Q: How does a binder grip a mostly helical surface where greasy side chains sit among polar and charged ones? Covering the former can strip water from the latter, which then need new partners. That is the problem here for a nanobody against a DUF1440 domain-containing protein from the Terrabacteria group.

The target is: MIGTMIRGAAAGGVATWVMDALTTGLMADQSKVEAAREKAAQPHGKSSVDNFIDLVSEQLAWTPDADQRAKLQQGIHYGLGVMPGAFYALLRNRIPFLGAGNGLVYGFLLWAINDEYLATRLGIAGPVDAYPTETHLRGLAGHIALGITTDTALDLLRA

The starting nanobody is: EVQLVESGGGLVQPGGSLRLSCAASGFFFSFYKMYWVRQAPGKGLEWVSEISGRRGDAKYPDSVKGRFTISRDNAKNTLYLQMNSLRPEDTAVYYCAKGGGHYHKNAIDYRGQGTLVTVSS

Predicted complex (target, then binder):
């Protein structure tokens, strides 16, 4: 059990790096119009991770400095791939359809729940329809890559 | 690991020019927006310029527009700031900074140690 979860965490970490590279590379070609619309949709002009840090820091009566904030950004970002990856490693062969599509279903579910539902529900992202379609597709493509990479890495690690 | 190493700072007279360089390593340089920010003595960080990854689209605040030019060489992983018509109020430590990815693109992930620019007669 613990060995399988460690392999899932490692797979999730690699997959998060792949997702980040893909989405950031796609964003590098973003048009000026698309970028302006995306920024206008973001609460306080900030990313969902930054808004989440603000939300939690306020509740804990804590003000992170610039270095702490940078570490929190990376920790939260990778935690969203690493933590589910550990549980996916345990569950992909036990829950029907979870492992379907070589991780495609898993990636889609992470995107739908985290990016398209919870972020807006928590107020750390703006309304879904305020964002350009390109932003949604970029996030979806990244999470599909994350899911497939997680599943493939687990196969290579014999988990 | 991300490394950003600034160079080119120094003492210059008002009206003079300097060119700052920043050598970047440890990430896919062309994917990320890059920034120059500065900190004058006793002041907070001030945004000076930004340049998008592959398109090279630059933005400037009114305080430096027309005097400063940001550029990048993605083949050499190097960011530049050409500063012309320098004024005493441009005196500051200048930092090269890397922007975030898709989920935190409006945040600075890393910055260098800085290079001091002093504009004084």

A: The structures and the effects on binding all come from computer modelling, not measurement. Each step is compared with the baseline, the best design so far. Numbering runs sequentially along each chain, not by an antibody scheme, and every mutation is in the binder.

Q: What does F31→Y do in CDR1?

A: It is predicted to leave binding about the same. Tyrosine adds a hydroxyl to the ring, but neither this variant nor the starting design can be placed reliably on the target, so there are no contacts to compare. F31 stays.

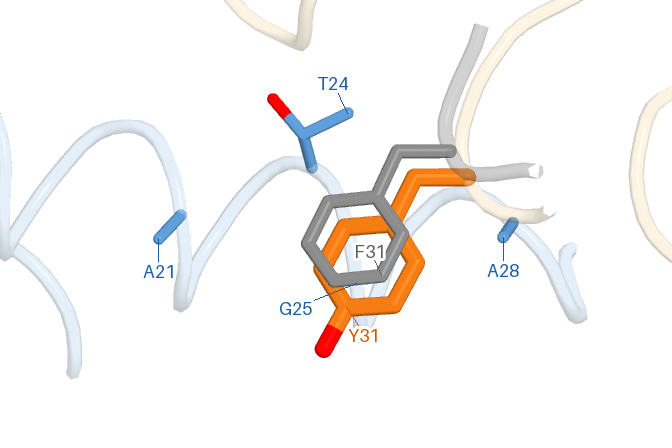
F31→Y near target A21, T24, G25 and A28, with the old side chain gray, the new one orange and target residues blue. Each close-up shows one of several predicted models, with close polar atoms joined by dashes; only those that persist from model to model count as bonds in the text.

Q: What about R54→K in CDR2 together with Y103→F in CDR3?

A: The pair is predicted to impair binding and is dropped. Lysine keeps the charge and phenylalanine the ring, but both give up hydrogen-bonding groups. With the placement still uncertain and two mutations made at once, neither can be singled out.

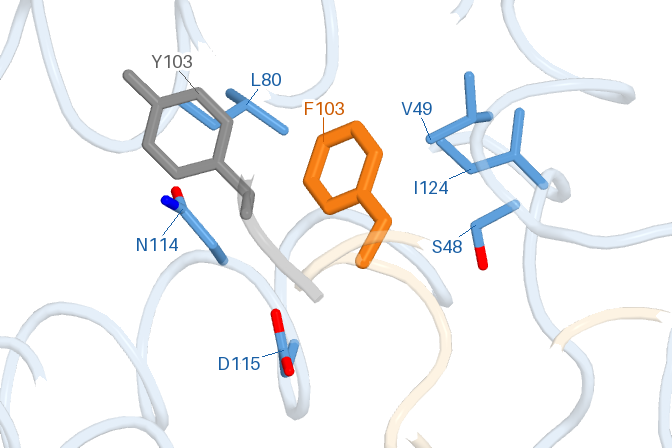
Y103→F, with the old binder laid onto the new pose, near target S48, V49, L80, N114, D115 and I124.

Q: And A107→G, in CDR3?

A: Predicted binding is essentially unchanged. Removing the methyl group should loosen the loop, but the nanobody still has no well-defined position on the target. The starting design remains the baseline.

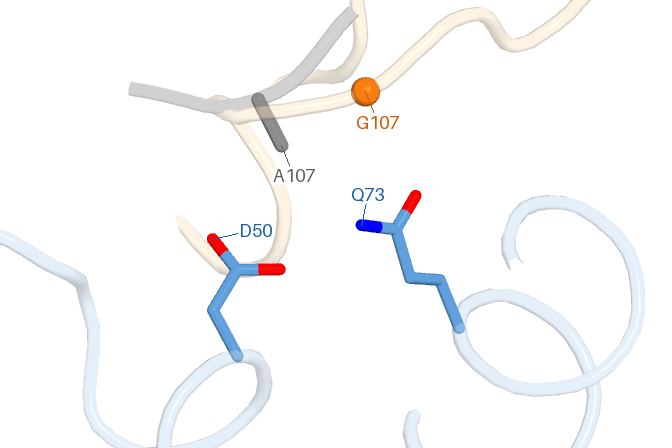
A107→G beside target D50 and Q73.

Q: What happens with A107→Y at the same position?

A: This is predicted to improve binding greatly. The nanobody now settles into a defined pose, where Y107 hydrogen-bonds to target D50 and rests against D50, A70 and Q73. A broad ring with a polar tip probably reaches a surface that alanine and glycine are too small to use. This design becomes the baseline.

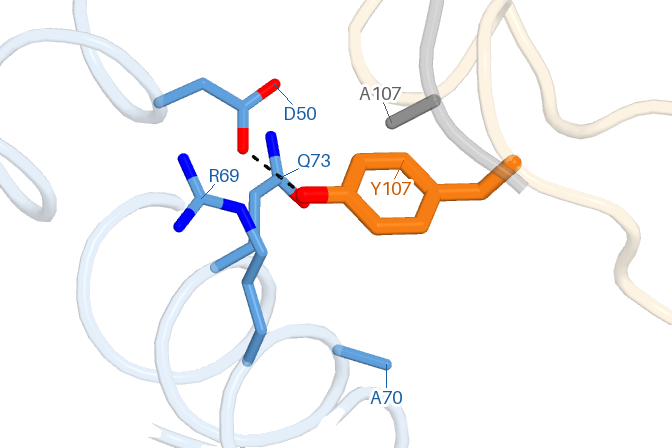
A107→Y among target D50, R69, A70 and Q73.

Q: With Y107 in place, how does Y103→T fare?

A: It is predicted to impair binding severely. In the baseline, Y103 lies against target M19, T23 and H77, and makes a backbone hydrogen bond to Q73. With threonine the pose becomes unreliable, plausibly because a short, branched side chain cannot span that patch. Y103 is kept.

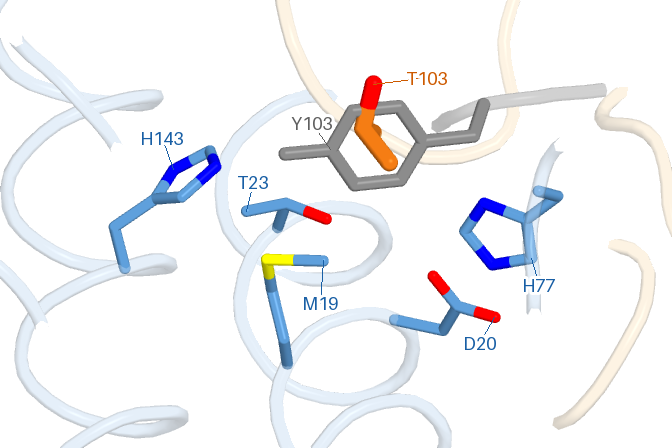
Y103→T with target M19, D20, T23, H77 and H143.

Q: What does G53→R do in CDR2?

A: The prediction is that it greatly impairs binding. G53 only grazes target A28, and with arginine there is no dependable placement. A long, charged side chain may not fit so close to the helix, or the loop may need glycine's backbone freedom. Glycine stays.

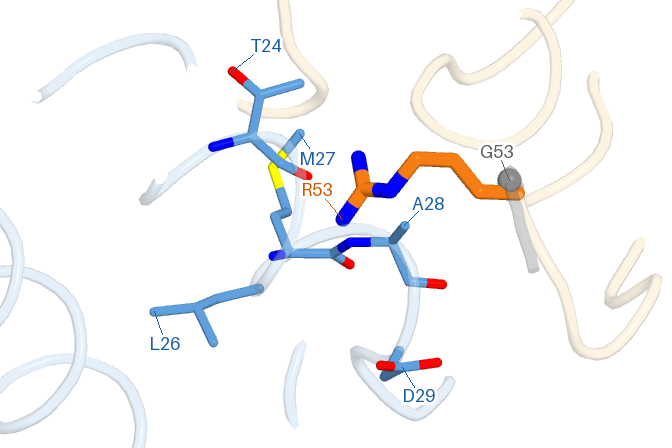
G53→R, laid onto the earlier design's pose, near target T24, L26, M27, A28 and D29.

Q: And A58→G, further along that loop?

A: That mutation is predicted to impair binding, so it is not kept. A58 brushes target K32, whereas glycine makes no lasting contact. Packing against target D29 also passes from binder R55 to R54. The direct loss is small, so a more flexible, shifted loop may be part of the cost.

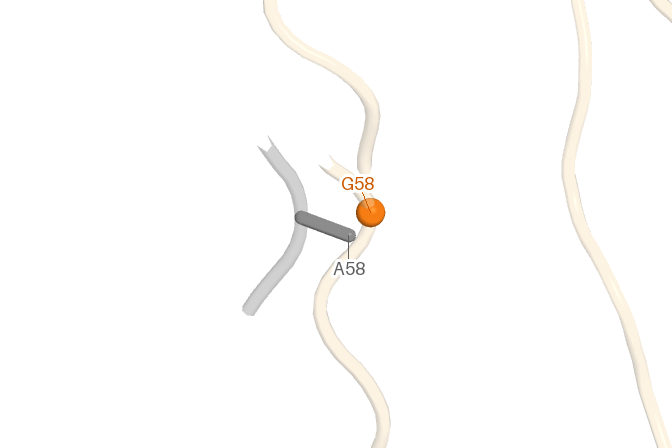
A58→G, with no target residue close enough to be drawn.

Q: What comes of H102→A in CDR3?

A: It is predicted to impair binding sharply. H102 sits against target T23, T24, M27 and R138, and hydrogen-bonds to R138. Alanine keeps the T23 and M27 contacts and a backbone hydrogen bond to T24, but loses R138 and the packing on T24. Binder R55 also stops packing against target D29, and binder H104 loses its hydrogen bond to target Q73, suggesting that H102 helps seat both loops. The baseline stands.

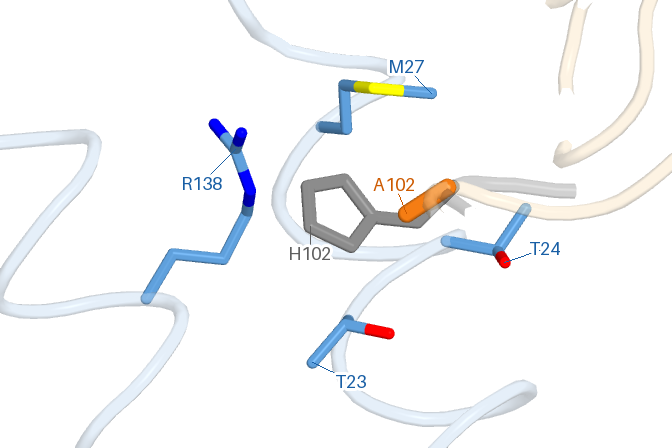
H102→A beside target T23, T24, M27 and R138.

Q: How about Y103→H, which puts a different ring there?

A: Binding is predicted to be greatly impaired. Histidine retains the contact with target H77 and the backbone hydrogen bond to Q73, but no longer covers M19 or T23. Elsewhere, binder R54 loses its hydrogen bonds to target G25 and A28. New contacts, including a salt bridge from binder D57 to target K32, do not compensate. The smaller, more polar ring seems a poor substitute, and tyrosine stays.

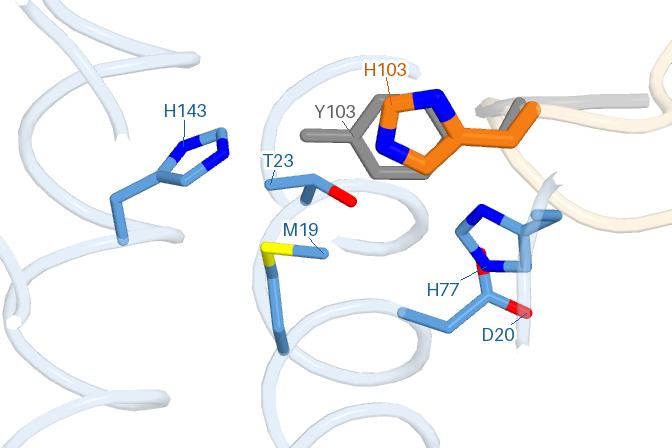
Y103→H with target M19, D20, T23, H77 and H143.

Q: What is the effect of R54→V in CDR2?

A: Valine is predicted to impair binding heavily. R54 forms a salt bridge with target D29 and a hydrogen bond to the backbone of G25. It also lies against A28, with their backbones hydrogen-bonded. Valine has neither the reach nor the charge, which likely explains why the pose becomes uncertain. R54 is retained.

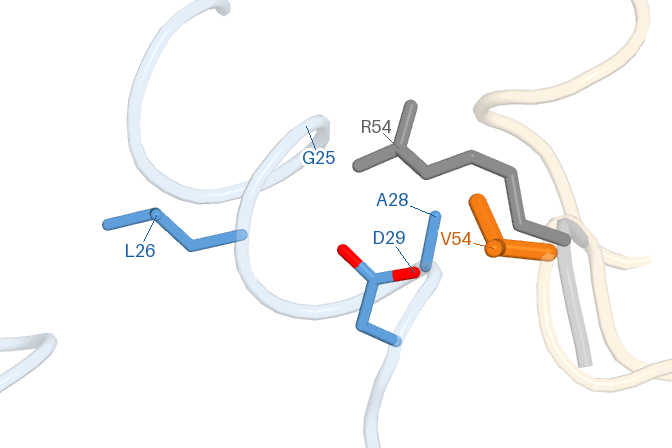
R54→V, laid onto the earlier design's pose, near target G25, L26, A28 and D29.

Q: And Y103→K?

A: This too is predicted to impair binding greatly, and is discarded. Tyrosine's contacts with target M19, T23 and H77 give way to an unreliable placement. Lysine is long, but flexible and charged. Together with threonine and histidine, it suggests that this patch prefers a large, flat, mostly nonpolar side chain.

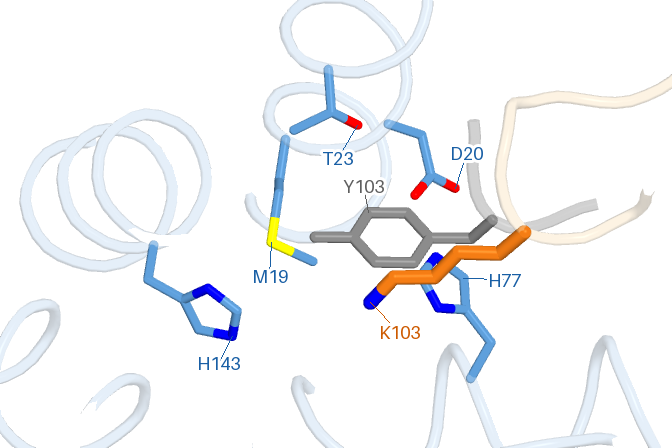
Y103→K near target M19, D20, T23, H77 and H143.

Q: What does F31→Y do on the baseline that carries Y107?

A: Here it is predicted to impair binding severely, so F31 stays. Phenylalanine rests on target T24 and G25, and the tyrosine variant has no trustworthy pose. Glycine lets a ring come close to a helix, perhaps leaving no room or partner for a hydroxyl. The same mutation may have looked neutral earlier because the starting design had no settled interface to disturb.

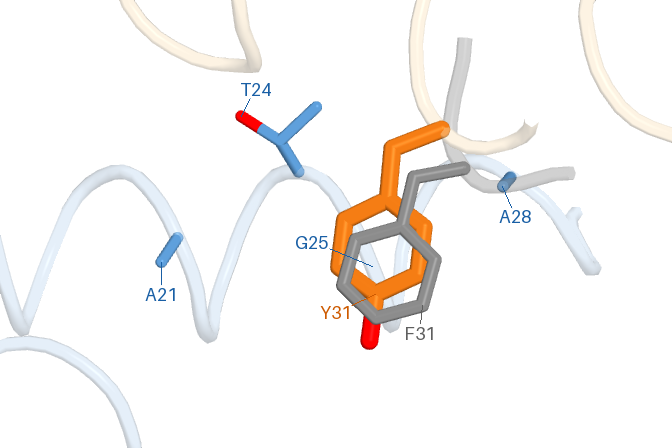
F31→Y beside target A21, T24, G25 and A28.

Q: How does D57→W in CDR2 turn out?

A: It is predicted to improve binding. D57 touches target K32 and hydrogen-bonds to its backbone. Tryptophan bonds to the backbone of target Q30 instead and spreads over S31, K32 and A35, and that wider coverage probably supplies the gain. Binder R55 trades packing on target Q30 for a hydrogen bond to the D29 backbone, while binder K105 comes near the like-charged target R138. W57 joins Y107 in the baseline.

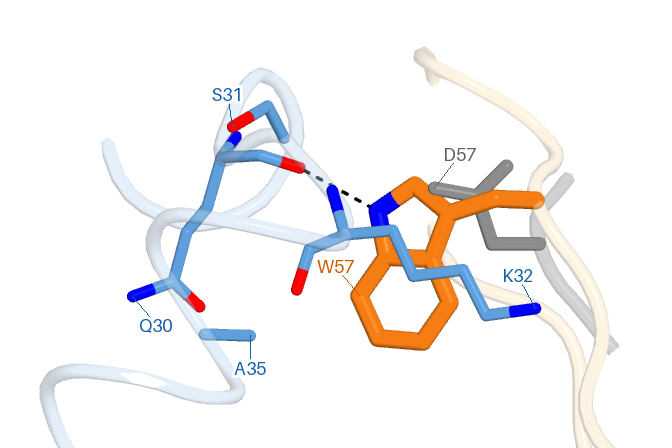
D57→W with target Q30, S31, K32 and A35.

Q: And if that position then takes W57→E?

A: Glutamate is predicted to impair binding. It returns to aspartate's pattern, touching target K32 and bonding to its backbone, and gives up Q30, S31 and A35. Binder R55 also loses a backbone hydrogen bond with target A28. Despite the nearby lysine, broad packing appears to count for more here than a negative charge. W57 stays.

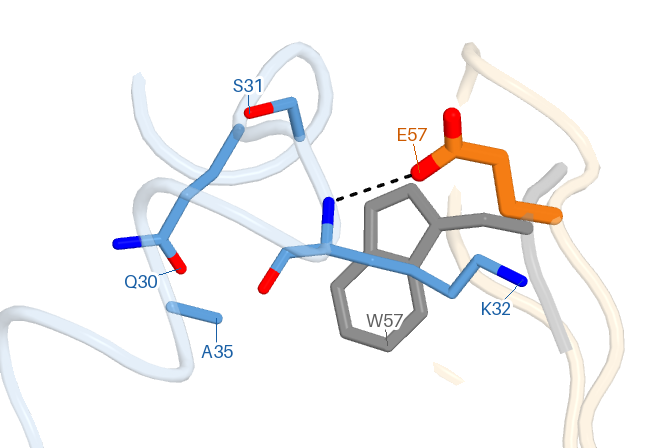
W57→E near target Q30, S31, K32 and A35.

Q: What about H102→N combined with K105→H, both in CDR3?

A: Together they leave predicted binding about level. Asparagine packs less extensively than histidine, but keeps the hydrogen bond to target R138 and the backbone bond to T24. H105 still touches target M27, shedding both lysine's salt bridge to E38 and its closeness to positive R138. Binder Y103 loses its backbone bond to target Q73. Gains and losses may cancel, though this step cannot separate them. Neither mutation is carried forward.

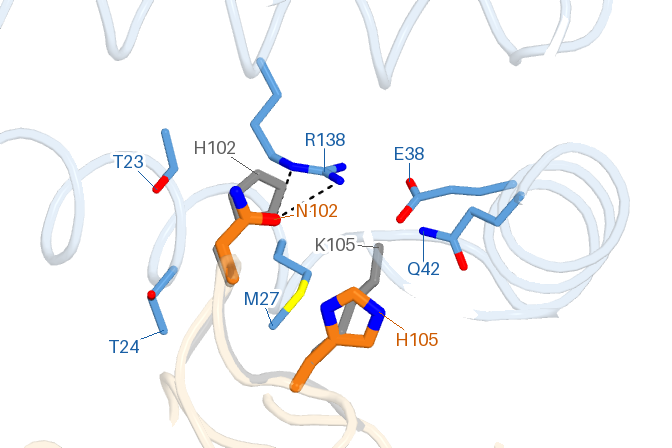
H102→N and K105→H among target T23, T24, M27, E38, Q42 and R138.

Q: What does H102→I do by itself?

A: It is predicted to impair binding greatly. Histidine's contacts with target T23, T24, M27 and R138 are replaced by an ill-defined pose. Like alanine, isoleucine has a side chain that cannot hydrogen-bond, whereas asparagine can, so the position seems to need a polar group. H102 remains.

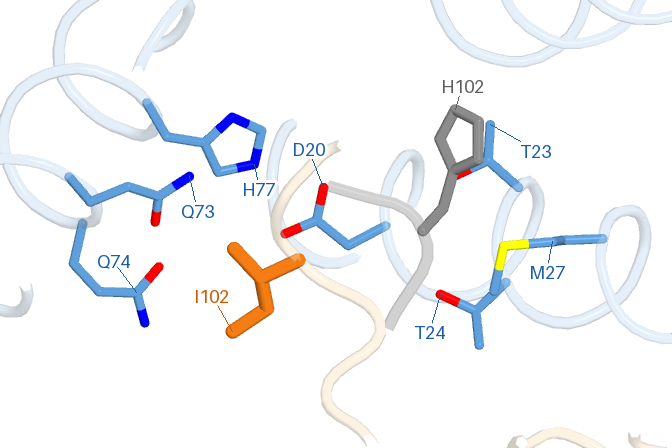
H102→I, laid onto the earlier design's pose, near target D20, T23, T24, M27, Q73, Q74 and H77.

Q: How do K33→R in CDR1 and N106→D in CDR3 fare together?

A: They are predicted to improve binding, and both enter the baseline. K33 has no persistent contact, while R33 hydrogen-bonds to target Q30. N106 only skims target K39, G45, K46 and S47, while D106 forms a salt bridge with K39, though it also sits near negative target D50. Binder H102 loses its contact with target M27. Either new polar pairing could account for the gain, since neither mutation appears alone.

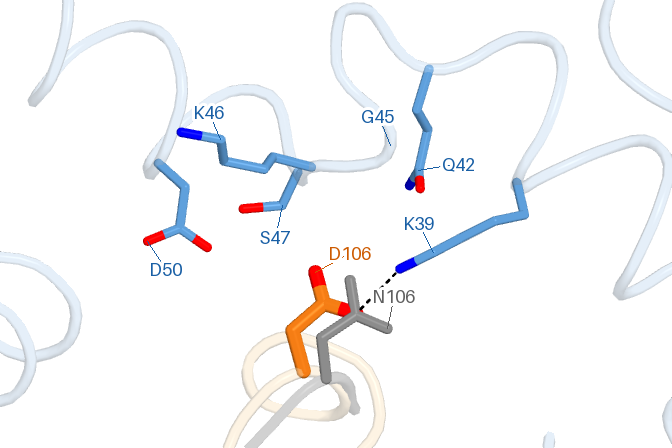
N106→D with target K39, Q42, G45, K46, S47 and D50.

Q: And W57→R with A58→V, in CDR2?

A: This pair is predicted to impair binding drastically and is not adopted. In the baseline, W57 covers target S31, K32 and A35 and bonds to the Q30 backbone, while A58 makes a backbone hydrogen bond to K32. The variant cannot be placed with confidence. Arginine might be repelled by target K32, or valine might distort the loop, but their effects are not separable.

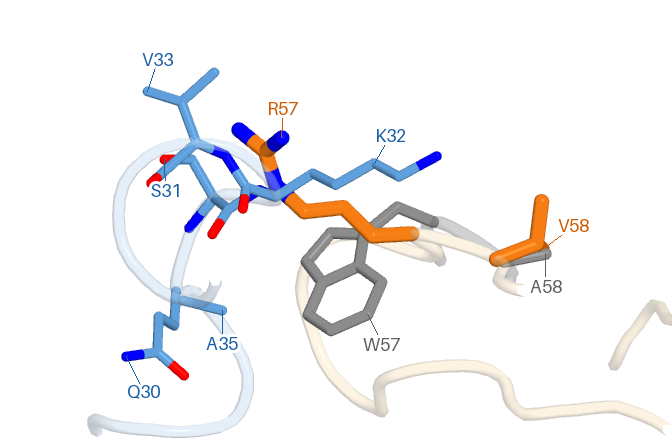
W57→R and A58→V, laid onto the earlier design's pose, near target Q30, S31, K32, V33 and A35.

Q: Which design is best overall?

A: The one carrying K33→R, D57→W, N106→D and A107→Y. It is predicted to bind far better than the start, and its modelled interface is well defined.

Its sequence is: EVQLVESGGGLVQPGGSLRLSCAASGFFFSFYRMYWVRQAPGKGLEWVSEISGRRGWAKYPDSVKGRFTISRDNAKNTLYLQMNSLRPEDTAVYYCAKGGGHYHKDYIDYRGQGTLVTVSS

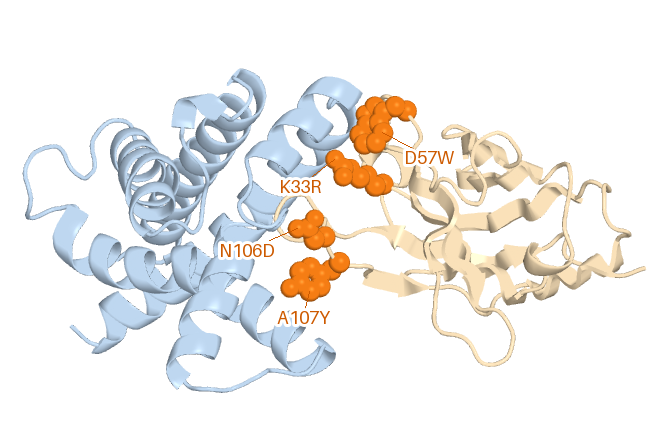
The whole final complex, with the target pale blue, the binder pale orange and the side chains that differ from the start as orange spheres.

Q: So what does this target want from a binder?

A: The predictions favor aromatic side chains laid against its helices from all three loops. Y107 meets target D50, A70 and Q73, and brings the largest predicted gain. Y103 covers target M19, T23 and H77, F31 rests on T24 and G25, and W57 spans S31, K32 and A35.

Around those rings, they favor matched polar groups: arginine at binder position 54 for target D29, and histidine, or possibly asparagine, at 102 beside target T24 and R138, although the hydrogen bond to R138 is not evident in the final model. R33 and D106, facing target Q30 and K39, are supported only as a pair.

They argue against a hydroxyl on F31, arginine in place of G53, valine at 54, an acid in place of W57, glycine at 58, alanine or isoleucine at 102, and smaller or charged replacements for Y103. Even a mutation that looks harmless before the pose settles can prove costly to predicted binding afterwards.